Side-chain preferences of a minibinder against a Paenibacillus GAF domain

A histidine on a target helix lies at the centre of the site considered here, between a patch rich in proline and valine and a loop bearing a glutamate. The target is a GAF domain-containing protein from Paenibacillus, and the binder is an 80-residue helical miniprotein. All verdicts on binding come from calculations on the interface, and the structures too are predicted rather than measured.

Target sequence: MKGPGKNEQMMLELERIRERSGSDFVAYAMPAEHYRLMRWNFVIGSRNGRVGQMKLKPGIGIGGMVLRHGVPYTINDRENPLLLGECPVMLAEKLASAIAFPVPAESLCSLNGILLLGRRSDQRYDVHEVQGLHTFLHMLVESE

Starting binder sequence: GEEEKEKKLKELEEKYPEKVLRKSIIFAKMLEIQRRYLKMQGQSEEAIEAAAKKFIGEAPEYLERLRERFLEKVKAVLAQ

This is the structural model for those sequences.
Amino acid sequence: MKGPGKNEQMMLELERIRERSGSDFVAYAMPAEHYRLMRWNFVIGSRNGRVGQMKLKPGIGIGGMVLRHGVPYTINDRENPLLLGECPVMLAEKLASAIAFPVPAESLCSLNGILLLGRRSDQRYDVHEVQGLHTFLHMLVESE
Amino acid sequence: GEEEKEKKLKELEEKYPEKVLRKSIIFAKMLEIQRRYLKMQGQSEEAIEAAAKKFIGEAPEYLERLRERFLEKVKAVLAQ
Repeated sequence: MKGPGKNEQMMLELERIRERSGSDFVAYAMPAEHYRLMRWNFVIGSRNGRVGQMKLKPGIGIGGMVLRHGVPYTINDRENPLLLGECPVMLAEKLASAIAFPVPAESLCSLNGILLLGRRSDQRYDVHEVQGLHTFLHMLVESE
Repeated sequence: GEEEKEKKLKELEEKYPEKVLRKSIIFAKMLEIQRRYLKMQGQSEEAIEAAAKKFIGEAPEYLERLRERFLEKVKAVLAQ
């Protein structure tokens, strides 16, 4: 029996990550053919059909902070209410806490994508939890 | 046919070392990203080194997942 196609495999891996991380929402952004335009191509747990059309811009929202700085970035309602108010995805999905990760590519200075995890509770993604989640990033760069 | 199977298997065999190298490069980048994140979070150099040792200890599992996927592709070719 043939395995699932690339999009189906990506969705399976994202669902595994959602379950392991205890997240209500997952989104994954990939570069378009022209690098500077990234969109949330894959979404799980969405209450709003608009997230899949949202674009990332450096410095805007949680995905934009990751794109700008190249490291994981967290936003939590209790600790960062003003930052949450500036994050379109978190507002659209009514997330109270989120973490986003850069997913590296093998070429210098490029990304396979940006992974966003979110919870609708205010349970934060603490440093140790982020360390543990980091190991799952390789699942998203598997091609074929 | 048997010739088609042999061609597909040879293609898989030739691509596997390249995939191992690419995944190793990505693994090293993930380690550097973790180091930068922990430094930004104010972790001590001792804590950052401990996290790096733990992350590096997961390299065998990371490579084993790659090997498992390779073997699944070989099995699929043989079952044609």

In the starting model, binder helix 1 runs from the target loop around Glu106, past the central His134, to the patch formed by Val71, Pro72, Val127 and Val130. Binder helix 2 adds contacts with target His134, Thr135, His138 and Glu144. Each round makes a substitution in the template, meaning the best design so far, and is judged against it.

1. I26V, in helix 1, is predicted to be neutral. Binder Ile26 rests against target Ala105, Glu106 and Val141. Valine, one carbon smaller, keeps Glu106 and Val141 but loses Ala105, and neighbouring binder Ile25 parts from Glu106. A smaller branched hydrophobic residue apparently serves about as well, and the template is unchanged.

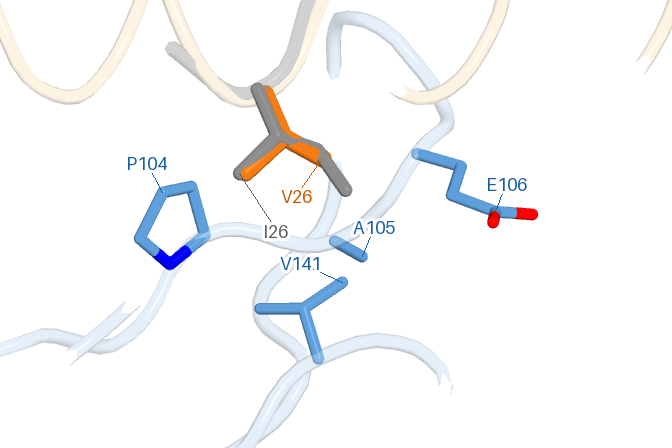
I26V beside target Pro104, Ala105, Glu106 and Val141, with the old side chain in gray, the new one in orange and target residues in blue. These views use one predicted model apiece and draw its polar contacts as dashes; some don't hold up in repeat predictions, and the text doesn't count them.

2. The helix 1 substitution Q34L is predicted to be beneficial. Where the glutamine touches only target His134, leucine lies against both His134 and Gln131. Binder Met30 also gains target Thr135, while binder Leu38 loses Gln131. The likely advantage is that a nonpolar, helix-favoring side chain covers this face of the target helix without burying an amide. The Leu34 variant becomes the template.

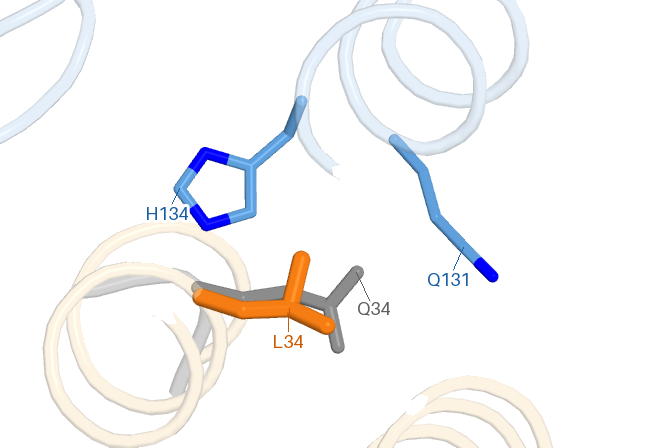
Q34L with target Gln131 and His134.

3. In helix 2, Y62F is predicted to be neutral. Either aromatic ring sits against target His138, which suggests that the tyrosine hydroxyl adds little. Nearby, binder Glu58 replaces Met30 and Phe55 against target Thr135, and binder Arg65 gains a hydrogen bond to His138. The template keeps Tyr62.

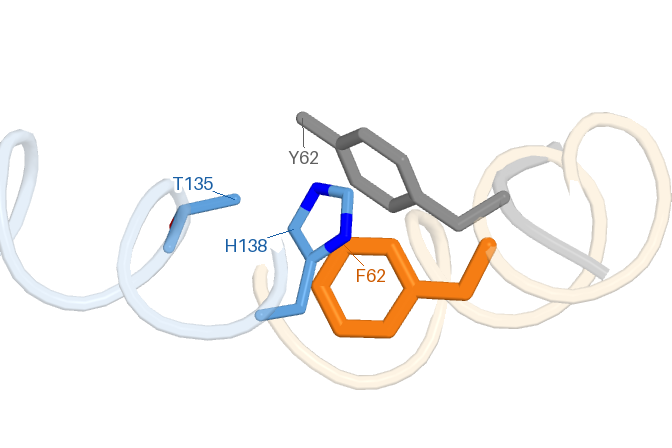
Y62F near target Thr135 and His138.

4. A neutral outcome is predicted for K23R, in helix 1. Binder Lys23 donates a hydrogen bond to the backbone of target His138, whereas arginine bonds to the backbone of Val141. Both long, basic side chains seem able to find a carbonyl at this end of the target helix, so one interaction stands in for another. Lys23 stays.

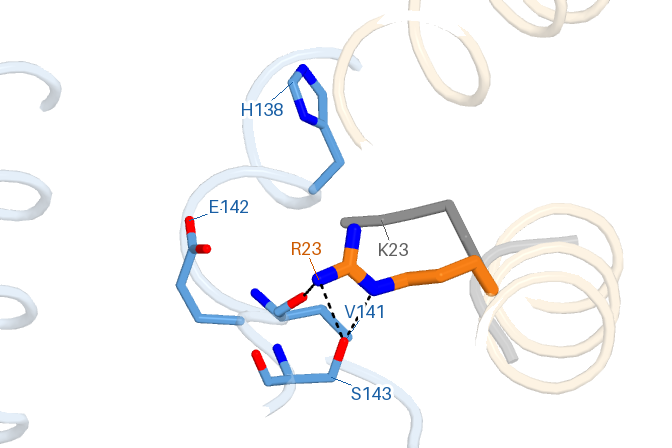
K23R alongside target His138, Val141, Glu142 and Ser143.

5. R69N, in helix 2, is also predicted to be neutral. Binder Arg69 forms a salt bridge with target Glu142, while asparagine has no lasting contact with the target. Binder Lys19 and Lys23 meanwhile gain hydrogen bonds to the backbones of target Glu144 and Val141, respectively. Either the salt bridge is worth little or these bonds offset its loss. The substitution is not carried forward.

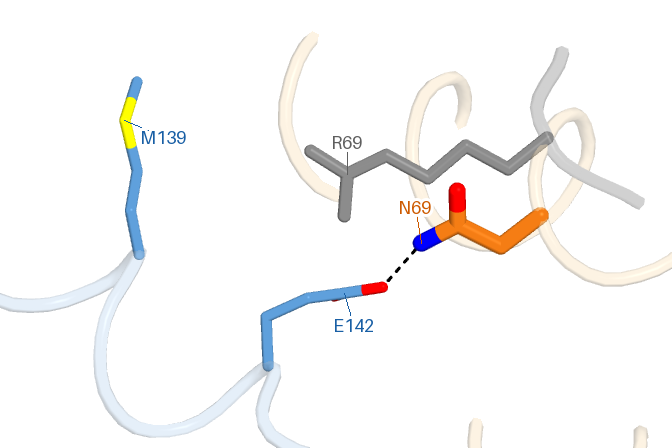
R69N with target Met139 and Glu142.

6. Y37D, in helix 1, is predicted to be strongly deleterious. In the template, binder Tyr37 lies against target Pro72 and Val130. The variant cannot be placed reliably on the target, so its contacts cannot be described. A plausible reading is that this nonpolar patch suits a broad aromatic ring, for which a short, charged aspartate is a poor replacement. Tyr37 is retained.

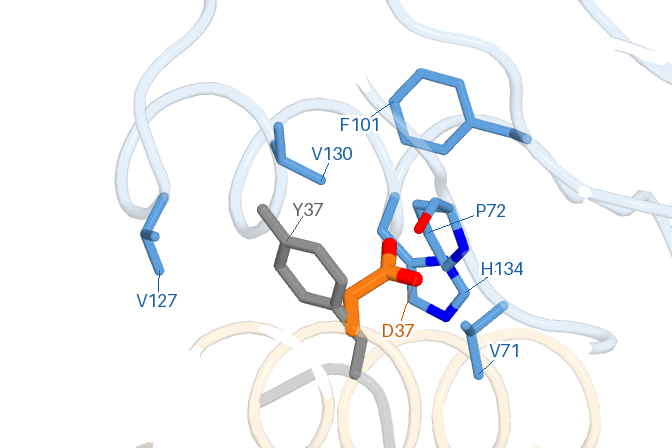
Y37D, with the variant laid onto the earlier design's pose, near target Val71, Pro72, Phe101, Val127, Val130 and His134.

7. For K29V, in helix 1, the predicted effect is deleterious. Binder Lys29 extends along target Pro104 and Ala105 and hydrogen-bonds to the backbone of Ala105, Glu106 and Ser107. Valine preserves only the Pro104 contact, having neither the reach nor the amino group to engage the loop's carbonyls. That loss probably explains the result, despite a new contact between binder Ile25 and target Leu108. The template keeps its lysine.

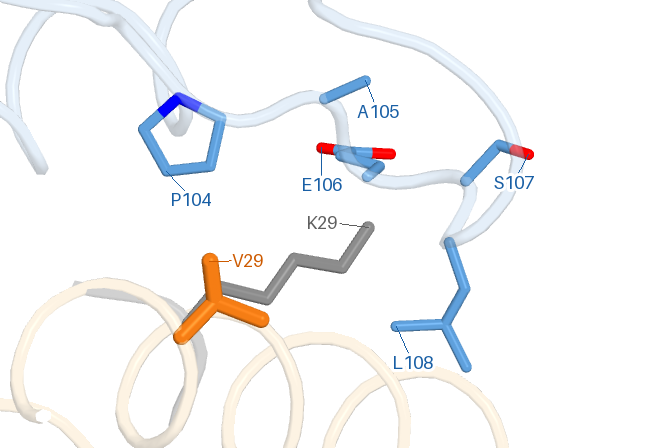
K29V beside the target loop from Pro104 to Leu108.

8. I26R, in helix 1, is predicted to be deleterious. In the current template, binder Ile26 fits among target Pro104, Ala105, Glu106 and Val141. Arginine still touches Glu106 and hydrogen-bonds to the Pro104 backbone, but gives up the remaining packing. Binder Lys23 also gains a salt bridge with Glu106. Since valine is tolerated here, the position appears to prefer compact hydrophobic packing to these added polar interactions. Ile26 remains.

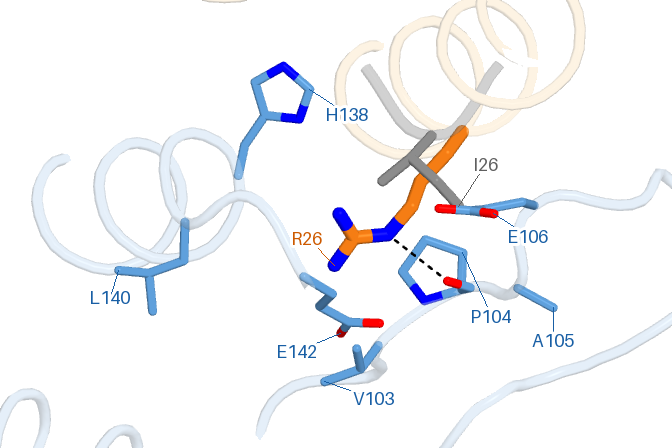
I26R among target Val103, Pro104, Ala105, Glu106, His138, Leu140 and Glu142.

9. A strongly deleterious effect is predicted for M30H, in helix 1. Binder Met30 reaches between the target's Pro104 and its helical residues His134, Thr135, Leu137 and His138. Histidine keeps the backbone hydrogen bond to His134 but no longer meets Thr135 or Leu137. Elsewhere, binder Arg22 loses its packing against target Glu106, Ile26 loses target Val141, and Lys29 loses its bond to target Ala105. A rigid, polar ring probably fits badly where flexible methionine can adapt, disturbing its neighbours as well. The variant is set aside.

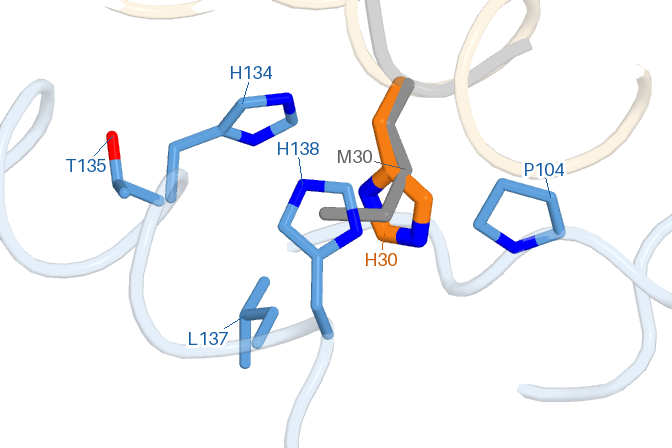
M30H with target Pro104, His134, Thr135, Leu137 and His138.

10. Y37A, in helix 1, is predicted to be strongly deleterious. Alanine still touches target Pro72 but, unlike tyrosine, falls short of Val130. A new salt bridge from binder Arg65 to target Glu142 does not rescue the design. Because alanine is uncharged, the result suggests that losing the ring is costly in itself, apart from any penalty for the charge of aspartate. The template is unchanged.

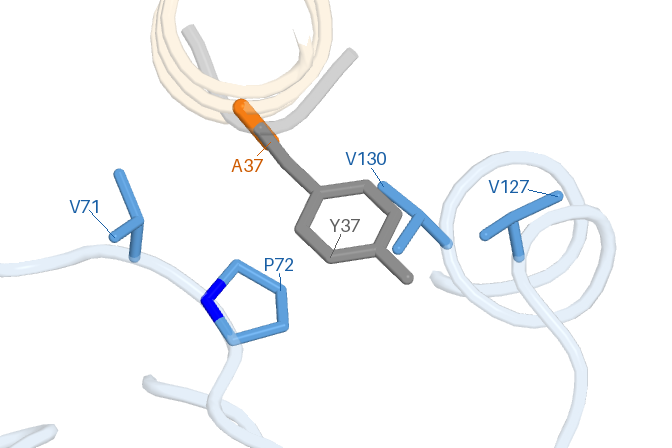
Y37A facing target Val71, Pro72, Val127 and Val130.

11. The prediction for R69H, in helix 2, is neutral. The salt bridge from binder Arg69 to target Glu142 disappears, and the histidine only grazes target Glu144. Binder Ala51 and Glu58 pick up contacts with target Gln131 and Thr135, respectively. Taken with the asparagine variant, this implies that the salt bridge is dispensable, although the template keeps Arg69.

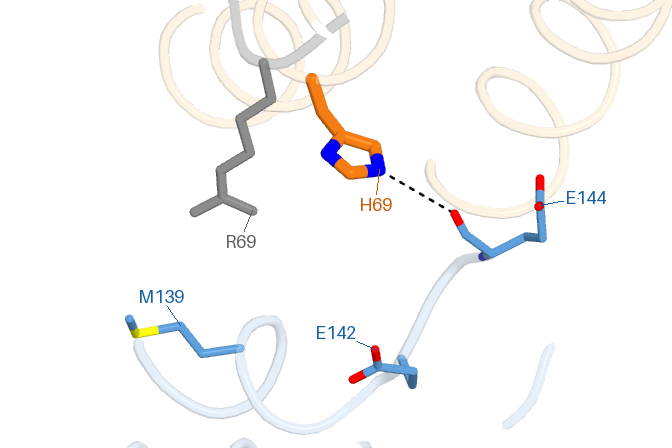
R69H near target Met139, Glu142 and Glu144.

12. K19Q, in helix 1, is predicted to be neutral. Binder Lys19 just brushes Ser143 and Glu144 at the end of the target chain, and glutamine settles against Ser143. Binder Arg22 and Lys23 gain hydrogen bonds to the nearby target backbone, while Met30 loses packing against target His134 and Thr135. This peripheral position seems not to need its charge, and the substitution is not adopted.

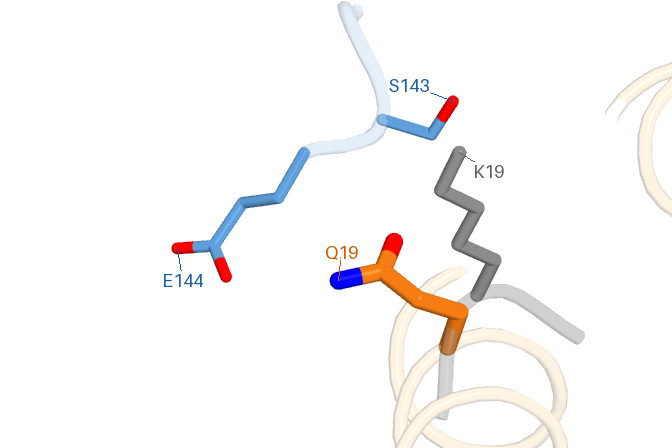
K19Q with target Ser143 and Glu144.

13. In helix 2, P60G is predicted to be beneficial. Neither proline nor glycine makes a persistent contact with the target, so direct contacts do not explain the gain. Proline lacks a backbone amide hydrogen and tends to bend helices, and its removal may let helix 2 settle differently. Binder Ala51 and Glu58 do gain target Gln131 and Thr135, but the same contacts appear with the neutral R69H. Gly60 joins Leu34 in the template.

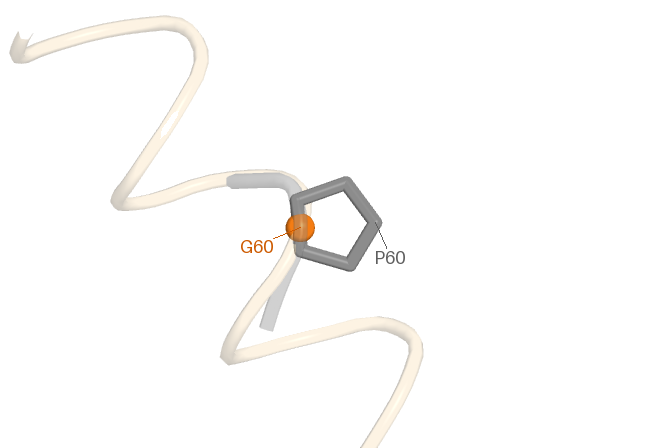
P60G, with no target residue close enough to be drawn.

14. E13K, early in helix 1, is predicted to be neutral. Neither side chain engages the target in a sustained way, and the contacts elsewhere are unaltered. The position is probably too far from the interface for a charge reversal to matter, and Glu13 stays.

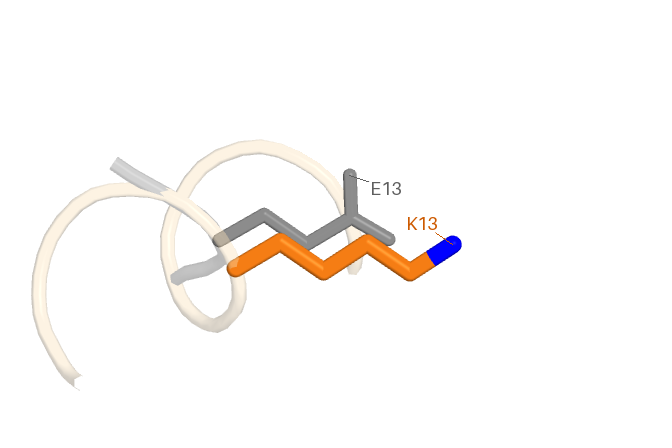
E13K, with no target residue near enough to appear.

15. The helix 1 substitution I25V is likewise predicted to be neutral. Isoleucine and valine both lean on target Glu106, and no other contact changes. The extra carbon of isoleucine seems to contribute little, and the template remains as it is.

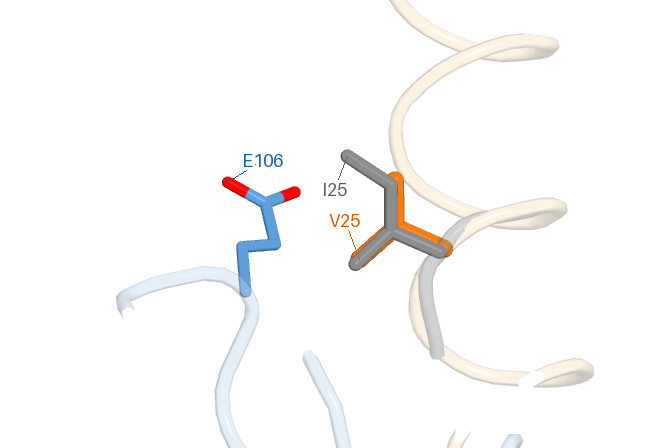
I25V next to target Glu106.

16. For Y37I, in helix 1, the prediction is strongly deleterious. Isoleucine keeps the tyrosine's contacts with target Pro72 and Val130 and adds Ile99 and Phe101. However, binder Arg36 loses its hydrogen bonds to the backbone of target His69 and Gly70, and binder Ile25 leaves target Glu106. The binder may shift to seat the shorter, branched side chain, at a cost elsewhere. With aspartate and alanine also faring badly, the size and shape of tyrosine appear to matter beyond hydrophobicity alone. Tyr37 is kept.

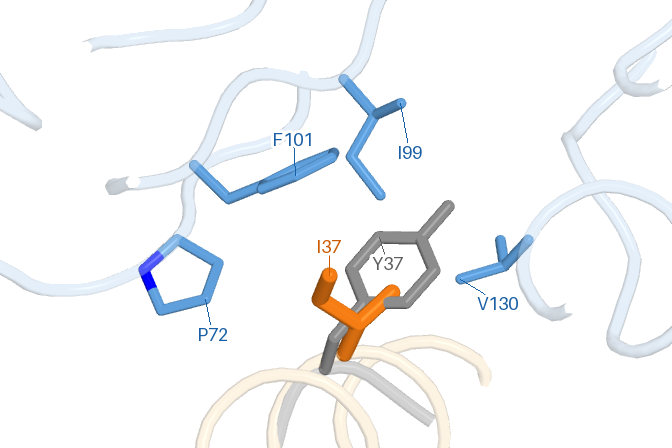
Y37I, with the old binder laid onto the new pose, beside target Pro72, Ile99, Phe101 and Val130.

The best design of the series carries Q34L/P60G, a combination predicted to be strongly beneficial relative to the starting binder, and its interface is modelled with confidence.

Final binder sequence: GEEEKEKKLKELEEKYPEKVLRKSIIFAKMLEILRRYLKMQGQSEEAIEAAAKKFIGEAGEYLERLRERFLEKVKAVLAQ

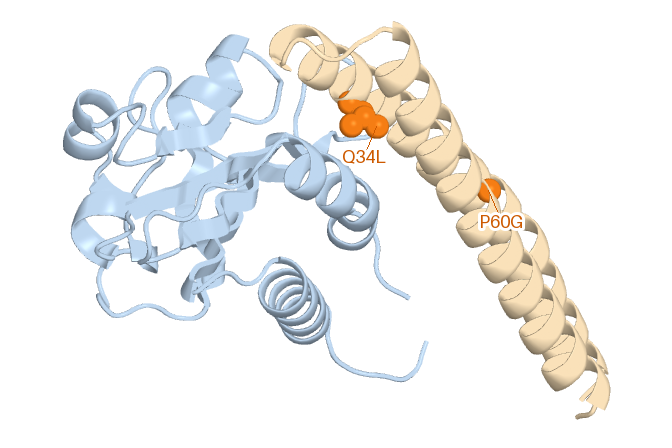
The final complex, with the target in pale blue, the binder in pale orange and the Q34L/P60G substitutions marked by orange spheres.

Against this target, the predictions favor a binder whose first helix presents a hydrophobic stripe flanked by basic side chains that reach the target backbone. Binder position 37 favors tyrosine against target Pro72 and Val130, and position 30 favors flexible methionine between target Pro104 and the His134 helix. Position 26 accepts isoleucine or valine, and position 34 prefers leucine to glutamine over target Gln131 and His134. Lysine at position 29 supplies hydrogen bonds to the target loop from Ala105 to Ser107. Binder Arg36 may play a similar part at target His69 and Gly70, though no substitution tests it directly.

In binder helix 2, either tyrosine or phenylalanine at position 62 can cover target His138, and glycine is preferred to proline at position 60. Binder positions 13, 19, 23, 25 and 69 tolerate the substitutions tried. The predictions argue against arginine at position 26 and valine at position 29, and most strongly against histidine at position 30 or an acidic, small or branched aliphatic residue in place of Tyr37.